# Substitutions in a minibinder against DNA polymerase IV 1

The target is DNA polymerase IV 1 from Enterobacterales, possibly a single domain of it.

Target sequence: MFALIDVNGMYAACESAFRPDLASRAVCCLSNNDGAIVARNRLAKLAGLKMGEPYFKARPLIEAHNVAVFSSNYTLYASMSARFAAVVESLSSRVEQYSIDELFVDCRGMETAMNLEAFGHQLRREVQRHTTLTCGVGVSFTKTLAKLCNHAAKTWPATRGVVALTDERRLHKLMAILPAAEVWGVGRRISARLETMGIRTALDLMRADTRFIRSNFSVTLERTVRELRGEICFGLDENPATKQQIGGTAEFGKNRTLS

Starting minibinder: MKKYLSLEFRKDFVRKLVEAYGKSKYVNGDKPEFSVEAFEKHLSKEEIIVILDVYIKMYKNAIKENDIEKAKVLKKQIKKLLKKFK

Here is the predicted structure of the unmutated complex.
Amino acid sequence: MFALIDVNGMYAACESAFRPDLASRAVCCLSNNDGAIVARNRLAKLAGLKMGEPYFKARPLIEAHNVAVFSSNYTLYASMSARFAAVVESLSSRVEQYSIDELFVDCRGMETAMNLEAFGHQLRREVQRHTTLTCGVGVSFTKTLAKLCNHAAKTWPATRGVVALTDERRLHKLMAILPAAEVWGVGRRISARLETMGIRTALDLMRADTRFIRSNFSVTLERTVRELRGEICFGLDENPATKQQIGGTAEFGKNRTLS
Amino acid sequence: MKKYLSLEFRKDFVRKLVEAYGKSKYVNGDKPEFSVEAFEKHLSKEEIIVILDVYIKMYKNAIKENDIEKAKVLKKQIKKLLKKFK
Repeated sequence: MFALIDVNGMYAACESAFRPDLASRAVCCLSNNDGAIVARNRLAKLAGLKMGEPYFKARPLIEAHNVAVFSSNYTLYASMSARFAAVVESLSSRVEQYSIDELFVDCRGMETAMNLEAFGHQLRREVQRHTTLTCGVGVSFTKTLAKLCNHAAKTWPATRGVVALTDERRLHKLMAILPAAEVWGVGRRISARLETMGIRTALDLMRADTRFIRSNFSVTLERTVRELRGEICFGLDENPATKQQIGGTAEFGKNRTLS
Repeated sequence: MKKYLSLEFRKDFVRKLVEAYGKSKYVNGDKPEFSVEAFEKHLSKEEIIVILDVYIKMYKNAIKENDIEKAKVLKKQIKKLLKKFK
């Protein structure tokens, strides 16, 4: 079993954490003073602000919705990330910080001692208590499945921010409604190629012939397919591909995951 | 484990947090009010003491440099933290 903990809107949440007048306000962060949008809180997303859009183009929406706009402060985000990681590490000994806002926990051997869904809620509560940050938690057999569960946790409010799935039928139902592009390590280029071959959903990818995937894509994608089937191919600090992240998080994640 | 939850780690975190917030770049309008109030219910007594030490040092420097406006803001923040400490 693996868990993924992923902070919601990390940069925007950090900027509002100690500013009570921003608690109910739309917040976004720019790459620099006149750069592009690299983070949004929930209200900024609802206002129609788009990732990657230049500030000057977004200004009408920003003014119309009274959006608070910050230039990115990576020292702040790194400091909050360090506390986030420290909280999770106080609750588990086997932790990988995958990026500035994402941690994996190796939960193997914990299943006999605790309910993993309850553990996910504990992680969420303790992170919020010590950092103010809200996170999603996904728990399943593999890191790849934990990321899919986390996507569900962050997408559907009924989950209350935690999705722990170890039932094969429920995992297949989740994979059937998610596009292959939501699978970790499957980007836009890979998903476009998969679609030309009739592979549209995460479930389609899970069922694909592994020899076909290895021959037409890569050994890494083949391992991802095996992880979708519940076979552990990536342990702690083993990942399918180089991460791509906007702003400074890519450098932080690279340094943590490459060691 | 020592690295993440040790007293030294927590002191360093608080110092960096206060300094980083002072460098925030608010792009549109008047700078939003900074307050540790929303966070202080999540901080230990030792961490609050570190914030006080940082603010007192900054206050002394503002007085030394004759920066009256900065000194006023810092004095207000120090008083707020002292009330919450009790």

Every structure here is a prediction, and every statement about binding is inferred from those structures, with nothing measured.

## A20K

The starting design is the reference, the best so far, against which a mutant is judged. Its A20, in helix 1, rests against the target's T75 and L76 and makes a backbone hydrogen bond to N73. With lysine here, the mutant is predicted to bind worse and cannot be placed reliably on the target. A long, charged side chain probably has trouble fitting where a methyl group sat.

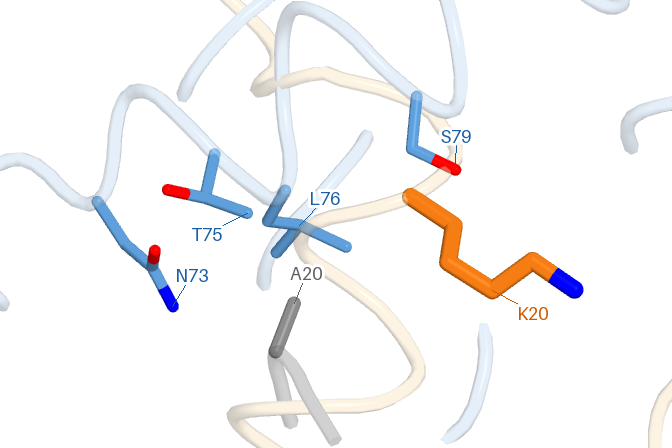
A20K laid onto the earlier design's pose beside target N73, T75, L76 and S79, with the old side chain gray, the new one orange and target residues blue. The close-ups each come from a single predicted structure, whose polar contacts are dashed; the discussion ignores those that don't recur across predictions.

## L17F and S24E

The binder's L17, also in helix 1, touches target F18, while S24 in the following loop hydrogen-bonds to target E15 and R19. The calculation disfavors this pair and leaves the binding mode uncertain. Glutamate might be repelled by E15, or phenylalanine might fit poorly; the two effects cannot be separated.

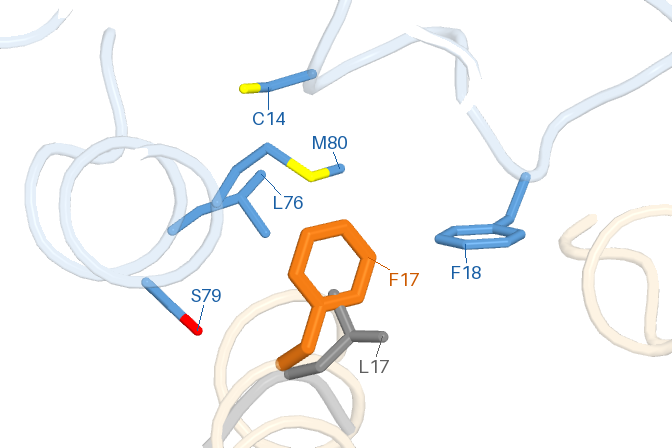
L17F with target C14, F18, L76, S79 and M80.

## Y21A

Y21 of binder helix 1 lies against target F18, R19 and L76 and hydrogen-bonds to the backbone of C14 and F18. The alanine mutant is expected to be a much stronger binder and becomes the reference.

A21 still reaches F18 and L76, and its backbone hydrogen-bonds to R19. Binder S24 and F39 gain contacts with target F70 and A17, respectively, although the salt bridge from binder E47 to target R83 is among the losses. The tyrosine, for all its interactions, may have kept the binder from seating well.

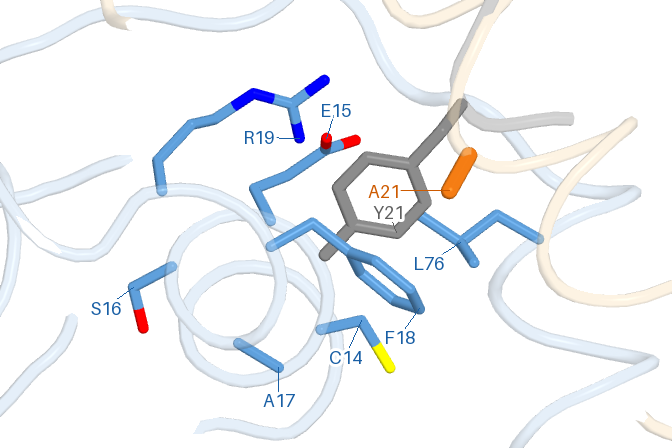
Y21A with target C14, E15, S16, A17, F18, R19 and L76.

## F34L and L43F

Both positions are in binder loops: F34 leans on target F18, and L43 has no consistent partner. Together the substitutions are computed to be unfavorable. L34 still meets F18 and F43 reaches target R83, but binder K31 now sits near target R19, and binder E33 loses its backbone hydrogen bond to D21. Repulsion between K31 and R19, or the loss of an aromatic partner for F18, could outweigh the added contact.

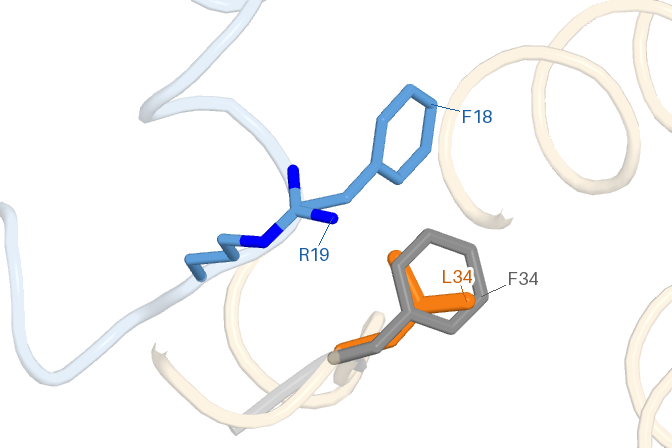
F34L with target F18 and R19.

## A21R, Y26R and F34Y

In the reference, A21 sits against target F18, R19 and L76. The binder's loop residue Y26 covers target A68 and F70 and hydrogen-bonds to R25, and F34 touches F18. This mutant is predicted to bind far worse, with no dependable placement. Arginine at 21 restores bulk, and both new arginines would be near target arginines. These are plausible causes, but no substitution is tested alone.

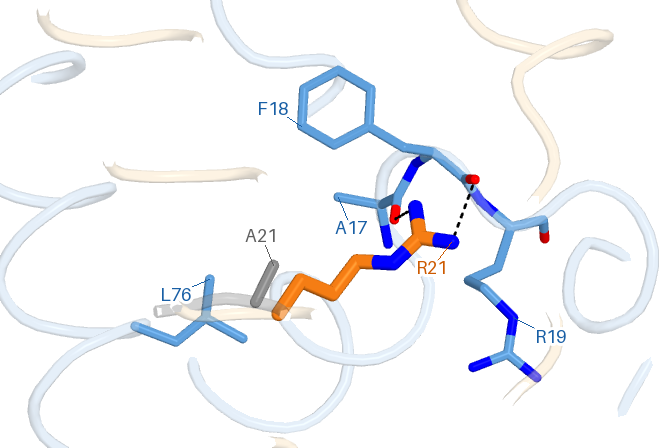
A21R with target A17, F18, R19 and L76.

## L43F and M58L

Neither the binder's L43 nor M58, in helix 3, touches the target consistently. The calculation strongly disfavors the double mutant. F43 only grazes target R83, L58 stays out of the interface, and neighboring binder residues actually gain contacts. The interface does not explain the result.

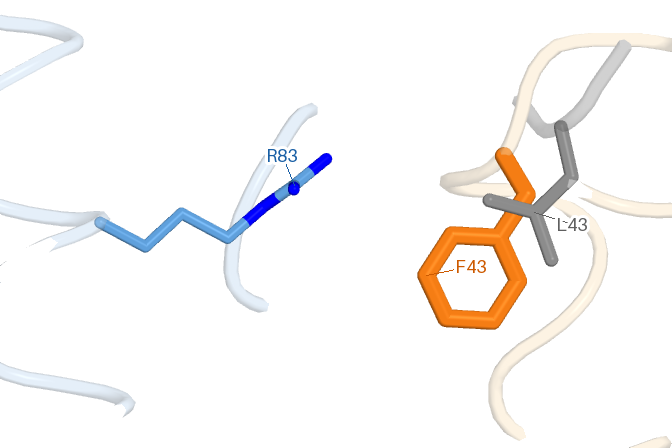
L43F with target R83.

## F13L and E33K

F13 in binder helix 1 lies against target R83, and the loop residue E33 makes a backbone hydrogen bond to target D21. The mutant is predicted to bind better, so both substitutions pass into the reference.

L13 contacts S79 and A82 as well as R83, while K33 only brushes the target from F18 to D21. Binder A38 picks up target P20 as S35 lets go of it. Leucine may fit the target helix more closely, and lysine may suit the acidic D21, but the credit cannot be divided.

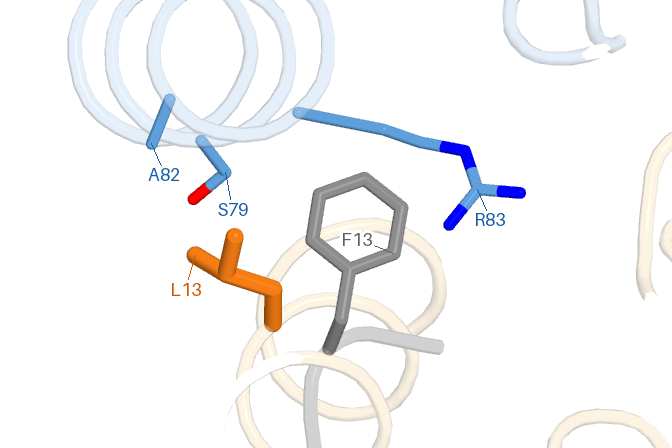
F13L with target S79, A82 and R83.

## L17W, P32F and F39I

The binder's L17 now touches target F18, L76, S79 and M80, and the loop residue P32 meets R19 and L22. F39, in helix 2, spans target A17, F18, M80, T131 and T132. With all three replaced, the design is expected to be a weaker binder.

W17 reaches R83 but gives up L76 and S79, F32 has no lasting contact, and I39 retains only F18 and T132. Each replacement is hydrophobic, which suggests that shape matters here as well as nonpolar character.

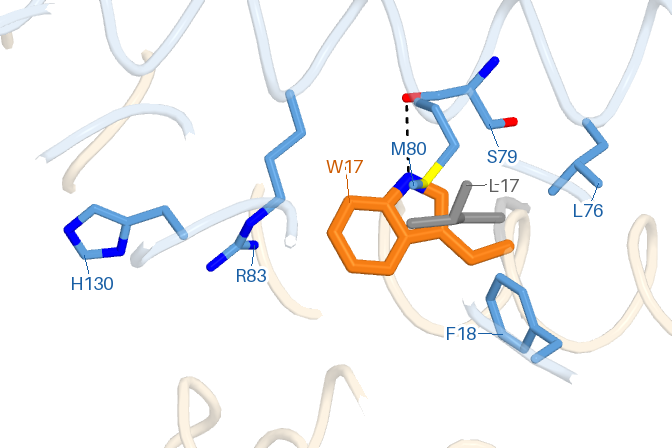
L17W with target F18, L76, S79, M80, R83 and H130.

## Y4K, F34P and S35V

Near the binder's N terminus, Y4 rests on target A82, A86 and E89. F34 touches target F18, and S35 forms a backbone-to-backbone hydrogen bond with that same residue. The combination is computed to be highly unfavorable.

K4 leaves the target, P34 hardly reaches F18, and V35 touches F18 without the hydrogen bond. Proline and a branched valine may distort this loop, though losing the tyrosine could matter too.

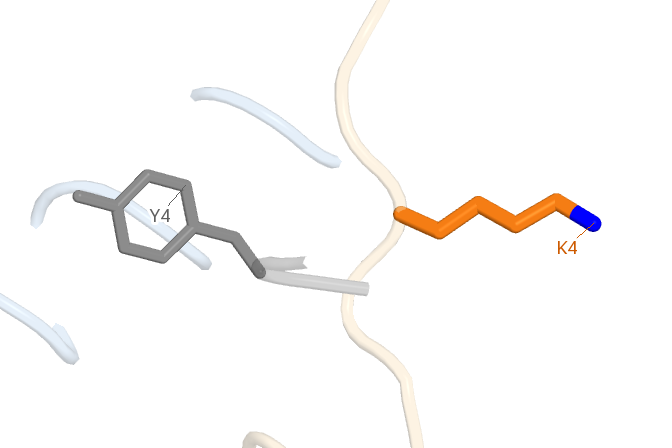
Y4K, with the old binder laid onto the new pose and no target residue close enough to draw.

## V18I and F39R

V18 in binder helix 1 makes only glancing contact with target F18, whereas F39 covers the patch around F18 and M80. Binding is predicted to be much worse for this mutant. I18 remains peripheral. R39 keeps F18 and hydrogen-bonds to the backbone of target H130, but it loses M80 and approaches R83. A positive charge beside that arginine is the likelier culprit.

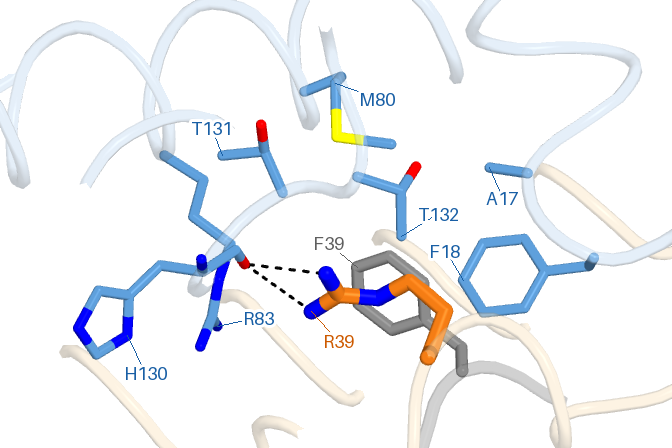
F39R with target A17, F18, M80, R83, H130, T131 and T132.

## F9M, L17E and H42I

In binder helix 1, F9 has no regular target partner and L17 contacts target F18, L76, S79 and M80. H42, in helix 2, lies against target R129, H130 and T132, with backbone-mediated hydrogen bonds to R83 and R129. The calculation favors this mutant, and it takes over as the reference.

E17 keeps contact with L76 and M80 while adding a hydrogen bond to S79 and a salt bridge to R83. I42 sits against H130, T131 and T132. M9 stays off the target, but the binder's M1 now reaches L91, S92 and S93. Glutamate offers an attractive explanation, since its stem can cover nonpolar surface while its tip pairs with arginine, but the gain belongs to the three substitutions jointly.

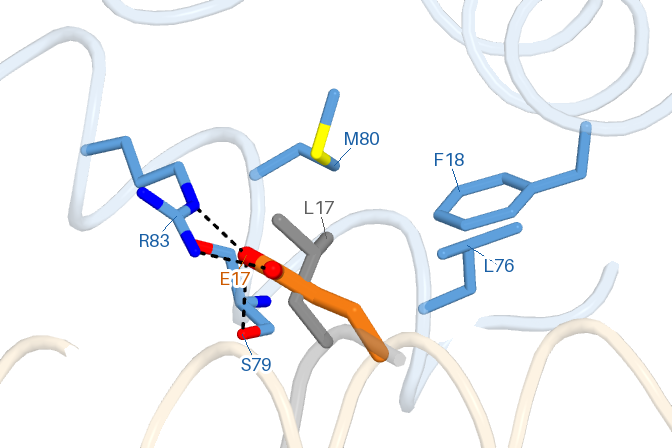
L17E with target F18, L76, S79, M80 and R83.

## R10Q and S35D

R10 of binder helix 1 just skims target R83. S35 holds its backbone hydrogen bond to target F18 and again touches P20. The mutant is expected to be a far weaker binder.

D35 preserves both interactions, and Q10 has no steady contact, so the local changes explain little. Farther away, binder L13 loses S79, E17 loses L76, and K31 comes close to target R19, hinting at a shift of the whole binder.

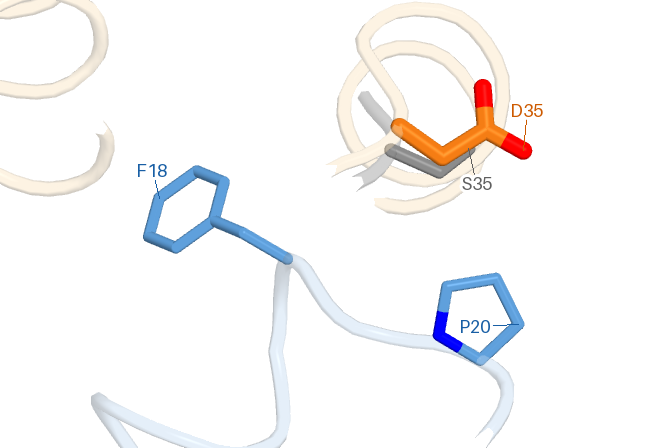
S35D with target F18 and P20.

## E17A and F34L

The binder's E17 links target S79 and R83 while touching L76 and M80, and F34 lies against F18. Replacing both is strongly disfavored by the calculation. A17 has only a backbone hydrogen bond to S79, L34 still touches F18, and binder M1 loses its hold on L91 through S93. The missing salt bridge and packing at 17 probably contribute, although F34L also appeared in an earlier disfavored mutant.

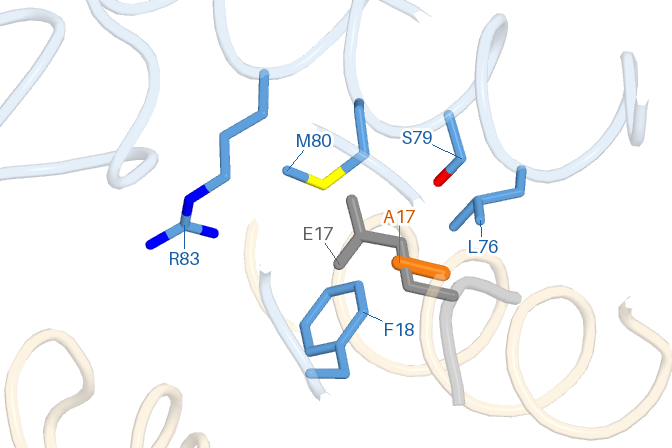
E17A with target F18, L76, S79, M80 and R83.

## F39K

In this reference, the binder's F39 contacts target F18 and M80. On its own, the substitution to lysine is computed to be very unfavorable. K39 still touches both residues but brings its charge near target R83, and binder E17 loses its hydrogen bond to S79 and its packing against L76 and R83. As with arginine at 39, a cation seems to unsettle this nonpolar patch and its basic rim.

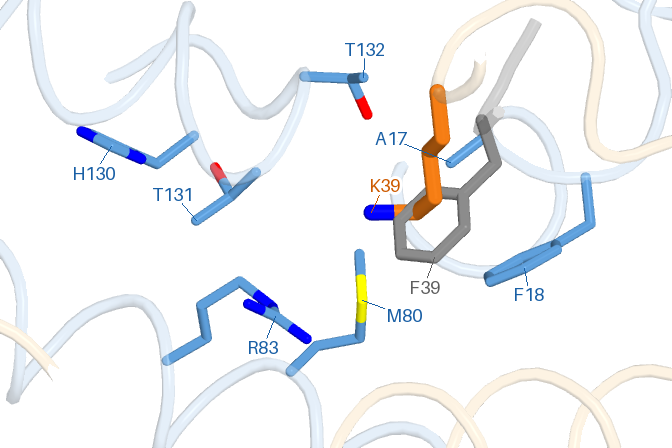
F39K with target A17, F18, M80, R83, H130, T131 and T132.

## The best design and what the target wants

The best design carries F9M, F13L, L17E, Y21A, E33K and H42I. Its interface is modelled with confidence, and it is predicted to bind far better than the starting design.

Final sequence: MKKYLSLEMRKDLVRKEVEAAGKSKYVNGDKPKFSVEAFEKILSKEEIIVILDVYIKMYKNAIKENDIEKAKVLKKQIKKLLKKFK

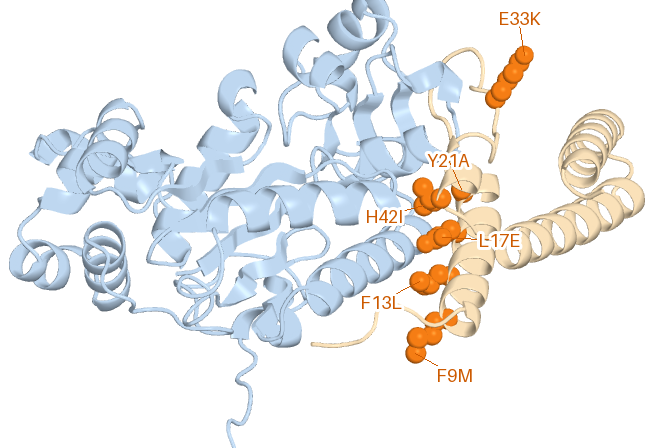
The whole final complex, with the target pale blue, the binder pale orange and side chains that differ from the start as orange spheres.

The predictions favor small side chains where binder helix 1 meets target T75, L76 and F18, with alanine at both 20 and 21. Around target S79 and R83, they favor leucine at binder position 13 and glutamate at 17, though each arrived with other substitutions.

Target F18 is the hub of the modelled interface. The favored designs surround it with the binder's F34 and F39 and a backbone hydrogen bond from S35, and the best adds a nonpolar I42 against target H130 through T132. The binder loop from 24 to 28 provides another anchor, with backbone bonds to target V69 and S71 and with Y26 and V27 against F70. At the N terminus, binder M1, Y4 and L5 cover target residues from R83 to S93, and K2 pairs with E89.

The calculations argue most clearly against long side chains at 20 and 21 and positive charge at 39, next to target R83. Less directly, they discourage large aromatics at 17 and 43 and replacement of P32, F34 or S35, all of which were tested only in combination.